# Reshaping a minibinder for a fungal methyltransferase

The target is an FkbM-family methyltransferase domain protein from Aspergillus. Its site is a patch of helices and loops mixing greasy, polar and charged side chains, approached here by a 65-residue minibinder.

Target: MTLRLVKLSDKFSCYTRGENEARFIYHEIFEAHGYDRVVLPKAPIIVDVGANIGLFSLYMKEKYPLAKILAFEPAPENFEALNRNLAFHMVSTVVAYPYALGTQACSAPFTYFPNMPGNSTLNIEEKECQIRLFRENYDEAFGDDMFKDSKQIMVPVNRLSYFLDRYHSNVEAIDLLKIDVEGTELEVLGGIDDAGWDKVRNIVMEVSDLKGSLDKVKQLLETKGFTVSYVATQGIPEIFKLFIVTACS

Starting binder: MKKLDFKNTEELMEEFRYFVSFLADQFKGMTYEEVYKKVKKYMGKVLDDKSIKLASEEVYKRIQR

All structures and binding outcomes here are computational predictions, untested at the bench. Each mutant builds on the running best, initially the starting binder. Swapped residues always belong to the binder, and the partners they touch belong to the target.

## 1. Positions 22 and 25

This mutant has tryptophan in place of Phe22 and glutamate in place of Asp25. On the first helix, Phe22 rests against Asn115, Phe142, Asp145 and Met146, while Asp25 hydrogen-bonds to Asn20. Is this a predicted improvement or regression in binding?

A regression. The binder adopts a different pose, with Trp22 against Pro76, Glu77 and Glu80, and Glu25 without a steady partner. The larger ring may not fit the original site.

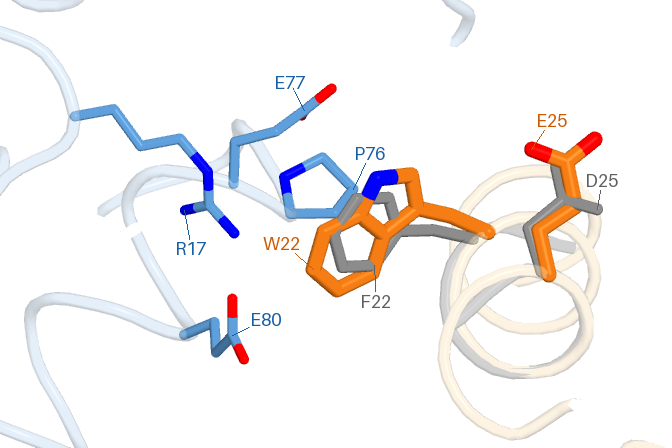
Trp22 and Glu25 near target Arg17, Pro76, Glu77 and Glu80, with the old binder overlaid on the new pose (old side chains gray, new orange, target blue). Throughout, dashed lines are the polar contacts of just the one model drawn; a bond that most other predictions lack is treated as absent in the text.

## 2. Positions 18, 23 and 25

Next come tryptophan in place of Tyr18, isoleucine in place of Leu23 and asparagine in place of Asp25. Tyr18 touches Phe24, Met116 and Met146 and hydrogen-bonds to Asn119; Leu23 touches Phe142; Asp25 bonds to Asn20. How is the predicted favorability of binding affected?

It goes down. Trp18 additionally reaches Phe134 and Ile236, and Ile23 keeps Phe142, but the side-chain bond to Asn119 and the bonds to Asn20 vanish. The binder's Phe19 and Met43 also lose packing, perhaps displaced by the added bulk.

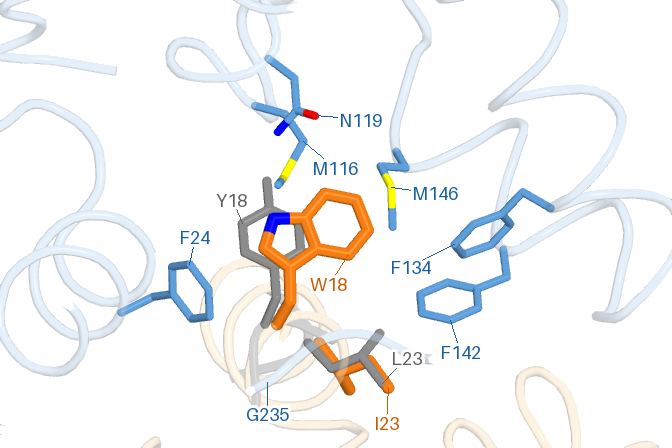
Trp18 and Ile23 with target Phe24, Met116, Asn119 and Phe142.

## 3. Positions 15, 16 and 46

Here we have serine in place of Glu15, asparagine in place of Phe16 and threonine in place of Val46. Glu15 makes a backbone bond to Ile236 and touches Pro237; Phe16 lies against Tyr138 and Pro237; Val46, in a loop, meets Asn137 and Tyr138. Does this hurt or help modelled binding?

It helps, and all three carry forward. Ser15 and Asn16 only graze the target, while Thr46 hydrogen-bonds to Asn137's backbone and keeps Tyr138. That bond may contribute, though contacts alone hardly explain the gain.

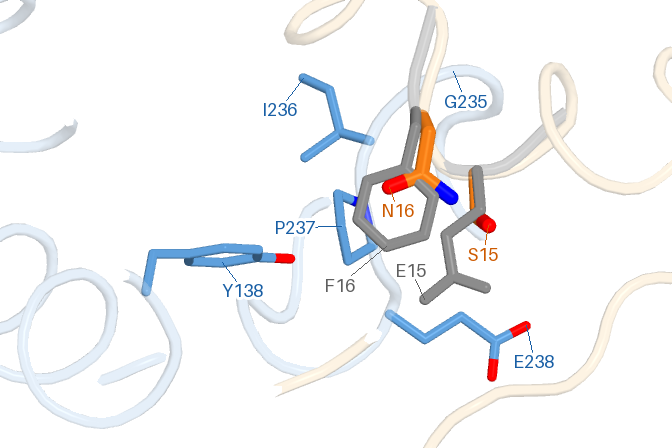
Ser15 and Asn16 beside target Tyr138, Ile236 and Pro237.

## 4. Positions 14 and 24

This mutant puts phenylalanine in place of Glu14, whose backbone bonds to Gly235, and lysine in place of Ala24, which only brushes Asn20. Is predicted binding better or worse than the running best's?

Far worse. No reliable pose emerges, so there are no contacts to explain why.

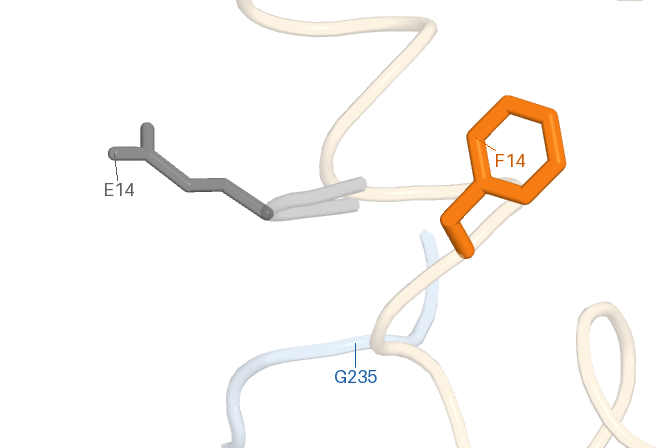
Phe14 near target Gly235, with the mutant overlaid on the earlier pose.

## 5. Positions 14, 19 and 46

Now take valine in place of Glu14, glycine in place of Phe19 and asparagine in place of Thr46. Glu14 and Thr46 bond to the backbones of Gly235 and Asn137. Phe19 sits among Phe134, Tyr138, Phe142, Met146, Pro237 and Phe240. What happens to computed binding favorability?

It drops sharply, and the binder's placement becomes uncertain. Glycine is a plausible suspect, since it would empty that hydrophobic pocket and loosen the helix.

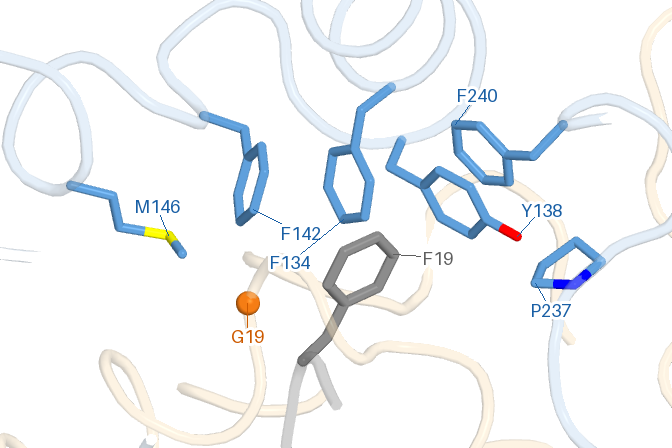
The swap to Gly19 with target Phe134, Tyr138, Phe142 and Phe240.

## 6. Positions 16, 18 and 26

The swaps are histidine in place of Asn16, phenylalanine in place of Tyr18 and lysine in place of Gln26. Asn16 skims Tyr138, Gly235 and Pro237; Tyr18 bonds to Asn119 amid greasy neighbors; Gln26 hardly reaches Asp145. Do they hurt or help predicted binding?

They help, making this the running best. His16 hydrogen-bonds to Tyr138 and nestles against it and Pro237. Lys26 forms a salt bridge with Asp145, despite nearby Lys148. Phe18 keeps Phe24, Met116 and Met146, so the lost Asn119 bond appears dispensable.

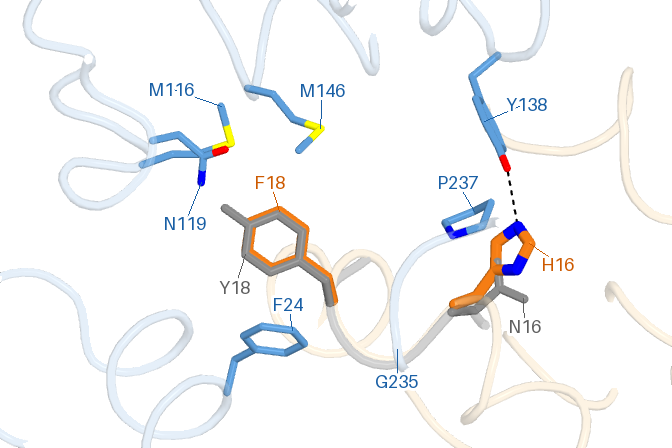
Phe18 and His16 with target Phe24, Met116, Tyr138 and Pro237.

## 7. Positions 22 and 25

This mutant has arginine in place of Phe22 and glutamate in place of Asp25. Phe22 now touches Asn115, Met116, Phe142, Asp145 and Met146, and Asp25 touches Asn20. Is modelled binding improved or set back?

Set back. Arg22 salt-bridges Asp145 but gives up Asn115 and Met116, while Glu25 approaches the like-charged Glu19. The new ion pair may be poor compensation for an aromatic ring.

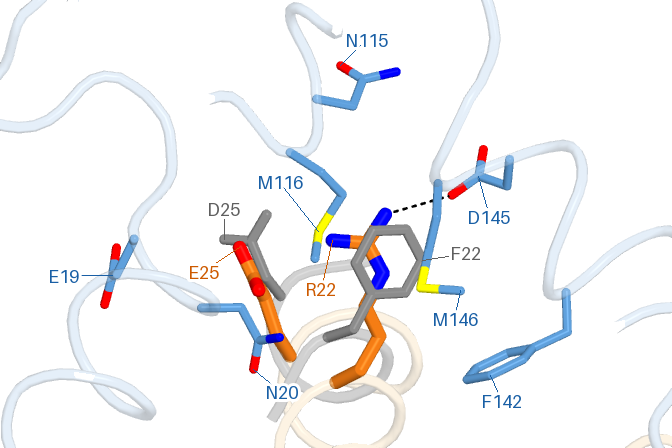
Arg22 and Glu25 with target Glu19, Asn20, Phe142 and Asp145.

## 8. Positions 13 and 25

Consider leucine in place of Met13, which grazes Gly235, and glutamate in place of Asp25, which leans on Asn20. How does predicted binding favorability respond?

It is essentially unaffected, and the running best stays. Leu13 remains peripheral, while Glu25 bonds to the backbones of Glu19 and Asn20. Glutamate seems tolerable here, pointing suspicion at position 22 in mutants 1 and 7.

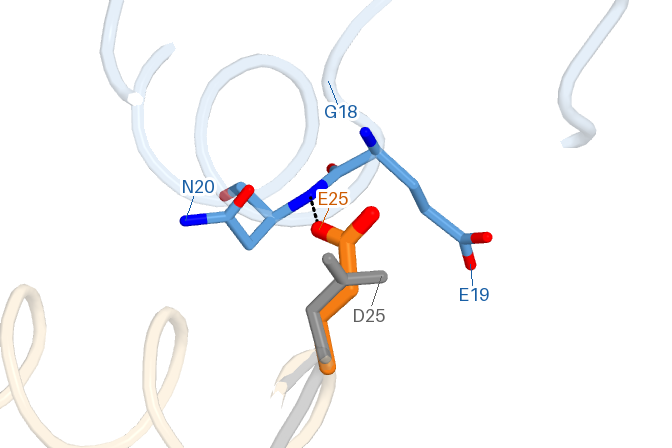
Glu25 beside target Gly18, Glu19 and Asn20.

## 9. Positions 19 and 43

Next are leucine in place of the pocket-filling Phe19 and phenylalanine in place of Met43, which meets Tyr138 and Phe142 from the second helix. Does the pair hurt or help computed binding?

It hurts. Phe43 keeps the same partners, but Leu19 no longer reaches Phe240, and the binder's His16 loses its packing against Tyr138. Leucine probably underfills the pocket.

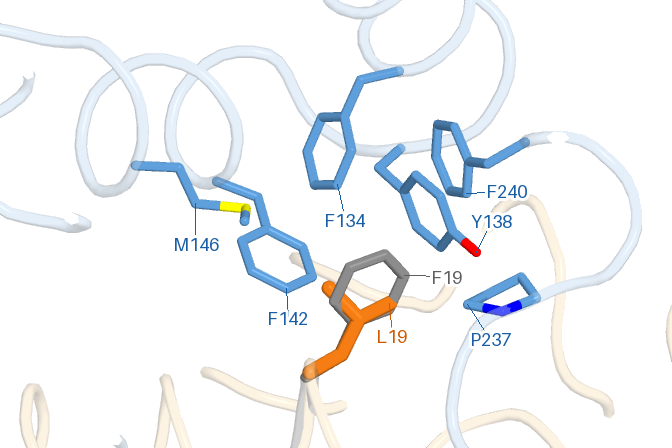
Leu19 among target Phe134, Tyr138, Phe142 and Phe240.

## 10. Positions 15 and 42

Here we have aspartate in place of Ser15, backbone-bonded to Ile236, and phenylalanine in place of Tyr42. On the second helix, Tyr42 touches Ala141 and Phe142, hydrogen-bonds to Asp145 and makes a backbone bond to Asp139. Is this a predicted step up or down in binding?

A step down. Phe42 shifts toward Phe134 and Tyr138, lacking a hydroxyl for Asp145. Asp15 bonds to Glu238's backbone but sits near its negative charge. Either swap could be responsible.

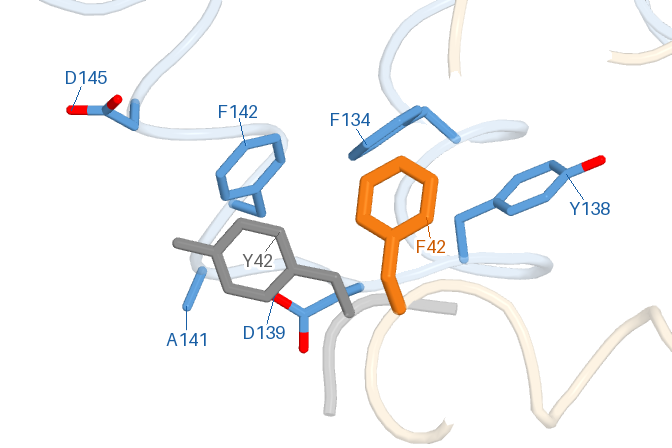
Phe42 with target Phe134, Tyr138, Phe142 and Asp145.

## 11. Positions 1 and 21

This mutant carries lysine in place of Met1, which has no steady partner, and leucine in place of Ser21, which only brushes Asn20. How is modelled binding favorability affected?

It goes up, and both swaps are kept. Lys1 hydrogen-bonds to Asn137, and Leu21 settles against Asn20, Arg23 and Phe24. Leucine likely covers surface that serine is too short to reach.

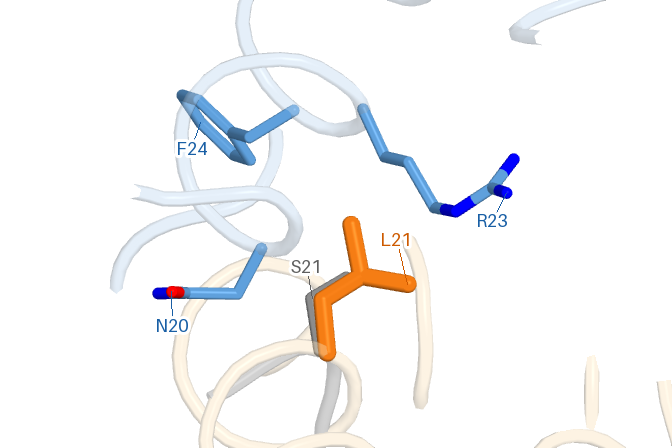
Leu21 against target Asn20, Arg23 and Phe24.

## 12. Positions 15, 17 and 42

Now come threonine in place of Ser15, phenylalanine in place of Arg17 and arginine in place of Tyr42. Ser15 holds Ile236's backbone; Arg17 lies along Phe24, His27 and Gly235, hydrogen-bonding to His27; Tyr42 bonds to Asp145. Do these hurt or help predicted binding?

They hurt badly. Thr15 keeps its backbone bond, but Phe17 cannot hydrogen-bond to His27, and Arg42 salt-bridges Asp145 while leaving Ala141. The binder's Lys28 also loses its salt bridge to Glu19. These losses may add up.

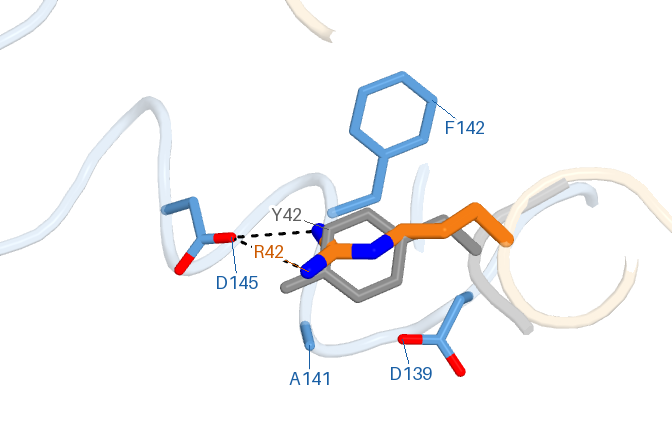
Arg42 with target Asp139, Ala141, Phe142 and Asp145.

## 13. Positions 14 and 22

Take serine in place of Glu14, backbone-bonded to Gly235, and leucine in place of Phe22, now against Asn20, Phe142, Asp145 and Met146. Does computed binding improve or regress?

It regresses. Ser14 preserves the backbone bond, but Leu22 retains only Phe142 and Met146. Leucine probably covers less of this surface than a flat ring does.

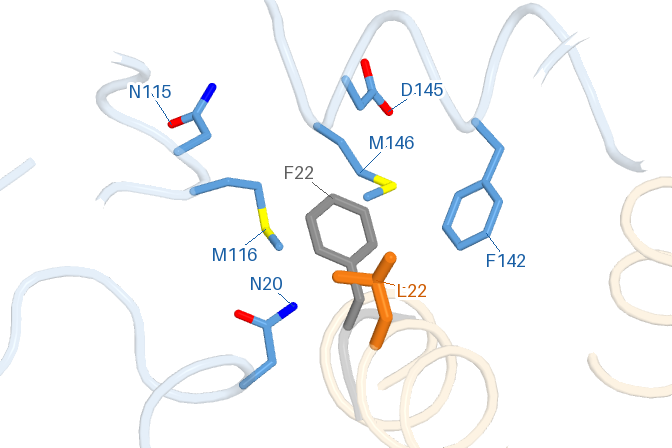
Leu22 near target Asn20, Phe142, Asp145 and Met146.

## 14. Positions 15, 18 and 19

The swaps are glutamine in place of Ser15, alanine in place of Phe18 and leucine in place of Phe19. Ser15 bonds to Ile236, Phe18 touches Glu21, Phe24, Met116 and Met146, and Phe19 fills its pocket. Which way does predicted binding favorability move?

Down. Gln15 gains Pro237 and Glu238, but Ala18 packs only against Phe24, and Leu19 misses Pro237 and Phe240. The lost hydrophobic burial likely outweighs the gain.

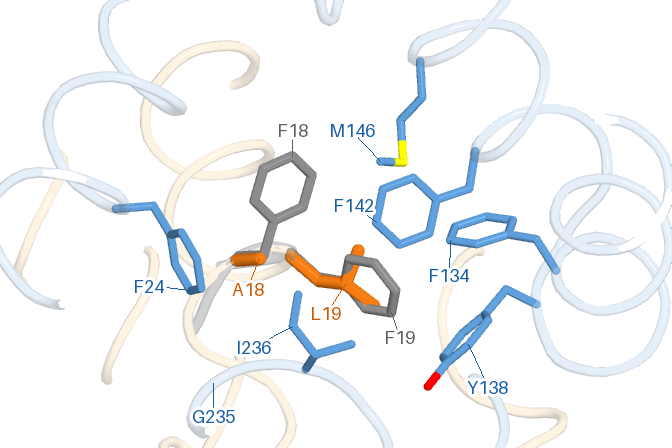
Leu19 and Ala18 with target Phe24, Phe134, Phe142 and Met146.

## 15. Positions 17 and 19

This mutant has glutamine in place of Arg17, His27's hydrogen-bond partner, and valine in place of Phe19 in the aromatic pocket. Does it hurt or help modelled binding?

It hurts severely. Gln17 reproduces arginine's contacts, whereas Val19 reaches only Phe142, and the binder's Tyr42 loses its bond to Asp145. The largely vacated pocket is the likeliest cause.

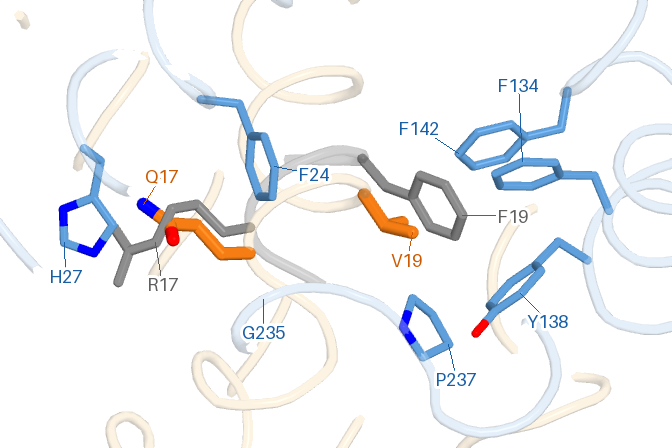
Val19 and Gln17 with target His27, Phe134, Tyr138 and Phe142.

## What this target wants

The overall best is mutant 11, which includes the swaps from mutants 3 and 6 and is predicted to bind far better than the start, with a confidently modelled interface.

Final binder: KKKLDFKNTEELMESHRFFVLFLADKFKGMTYEEVYKKVKKYMGKTLDDKSIKLASEEVYKRIQR

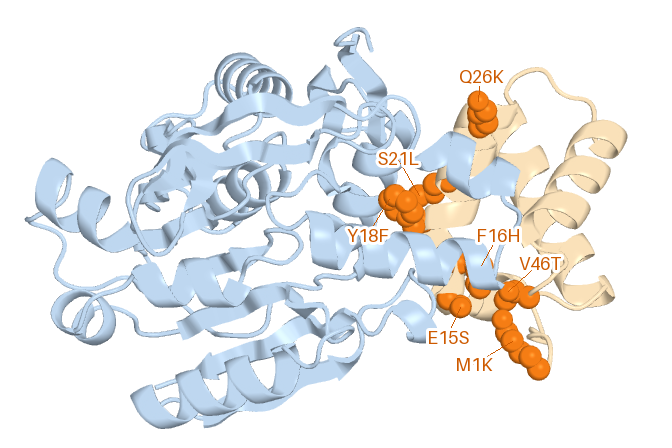
The final complex, with the target pale blue, the binder pale orange and side chains that differ from the start as orange spheres.

Swaps always came in groups, so individual preferences are inferences. The predictions favor an aromatic core on the binder's first helix: Phe19 in the pocket lined by target Phe134, Tyr138, Phe142 and Phe240, Phe18 against Phe24 and Met116, and Phe22 against Phe142 and Met146. Beside it, the backbone of binder positions 14 to 18 bonds to the target's Gly235 and Ile236.

Around that core, they favor Leu21 for hydrophobic cover and well-placed polar groups: His16 for target Tyr138, Arg17 for His27, Lys26 and Tyr42 for Asp145, and Lys1 and Thr46 for Asn137. They argue against shrinking binder positions 18, 19 or 22, putting tryptophan at 18 or 22, or trading the rings at 22 and 42 for arginine, even when a salt bridge results.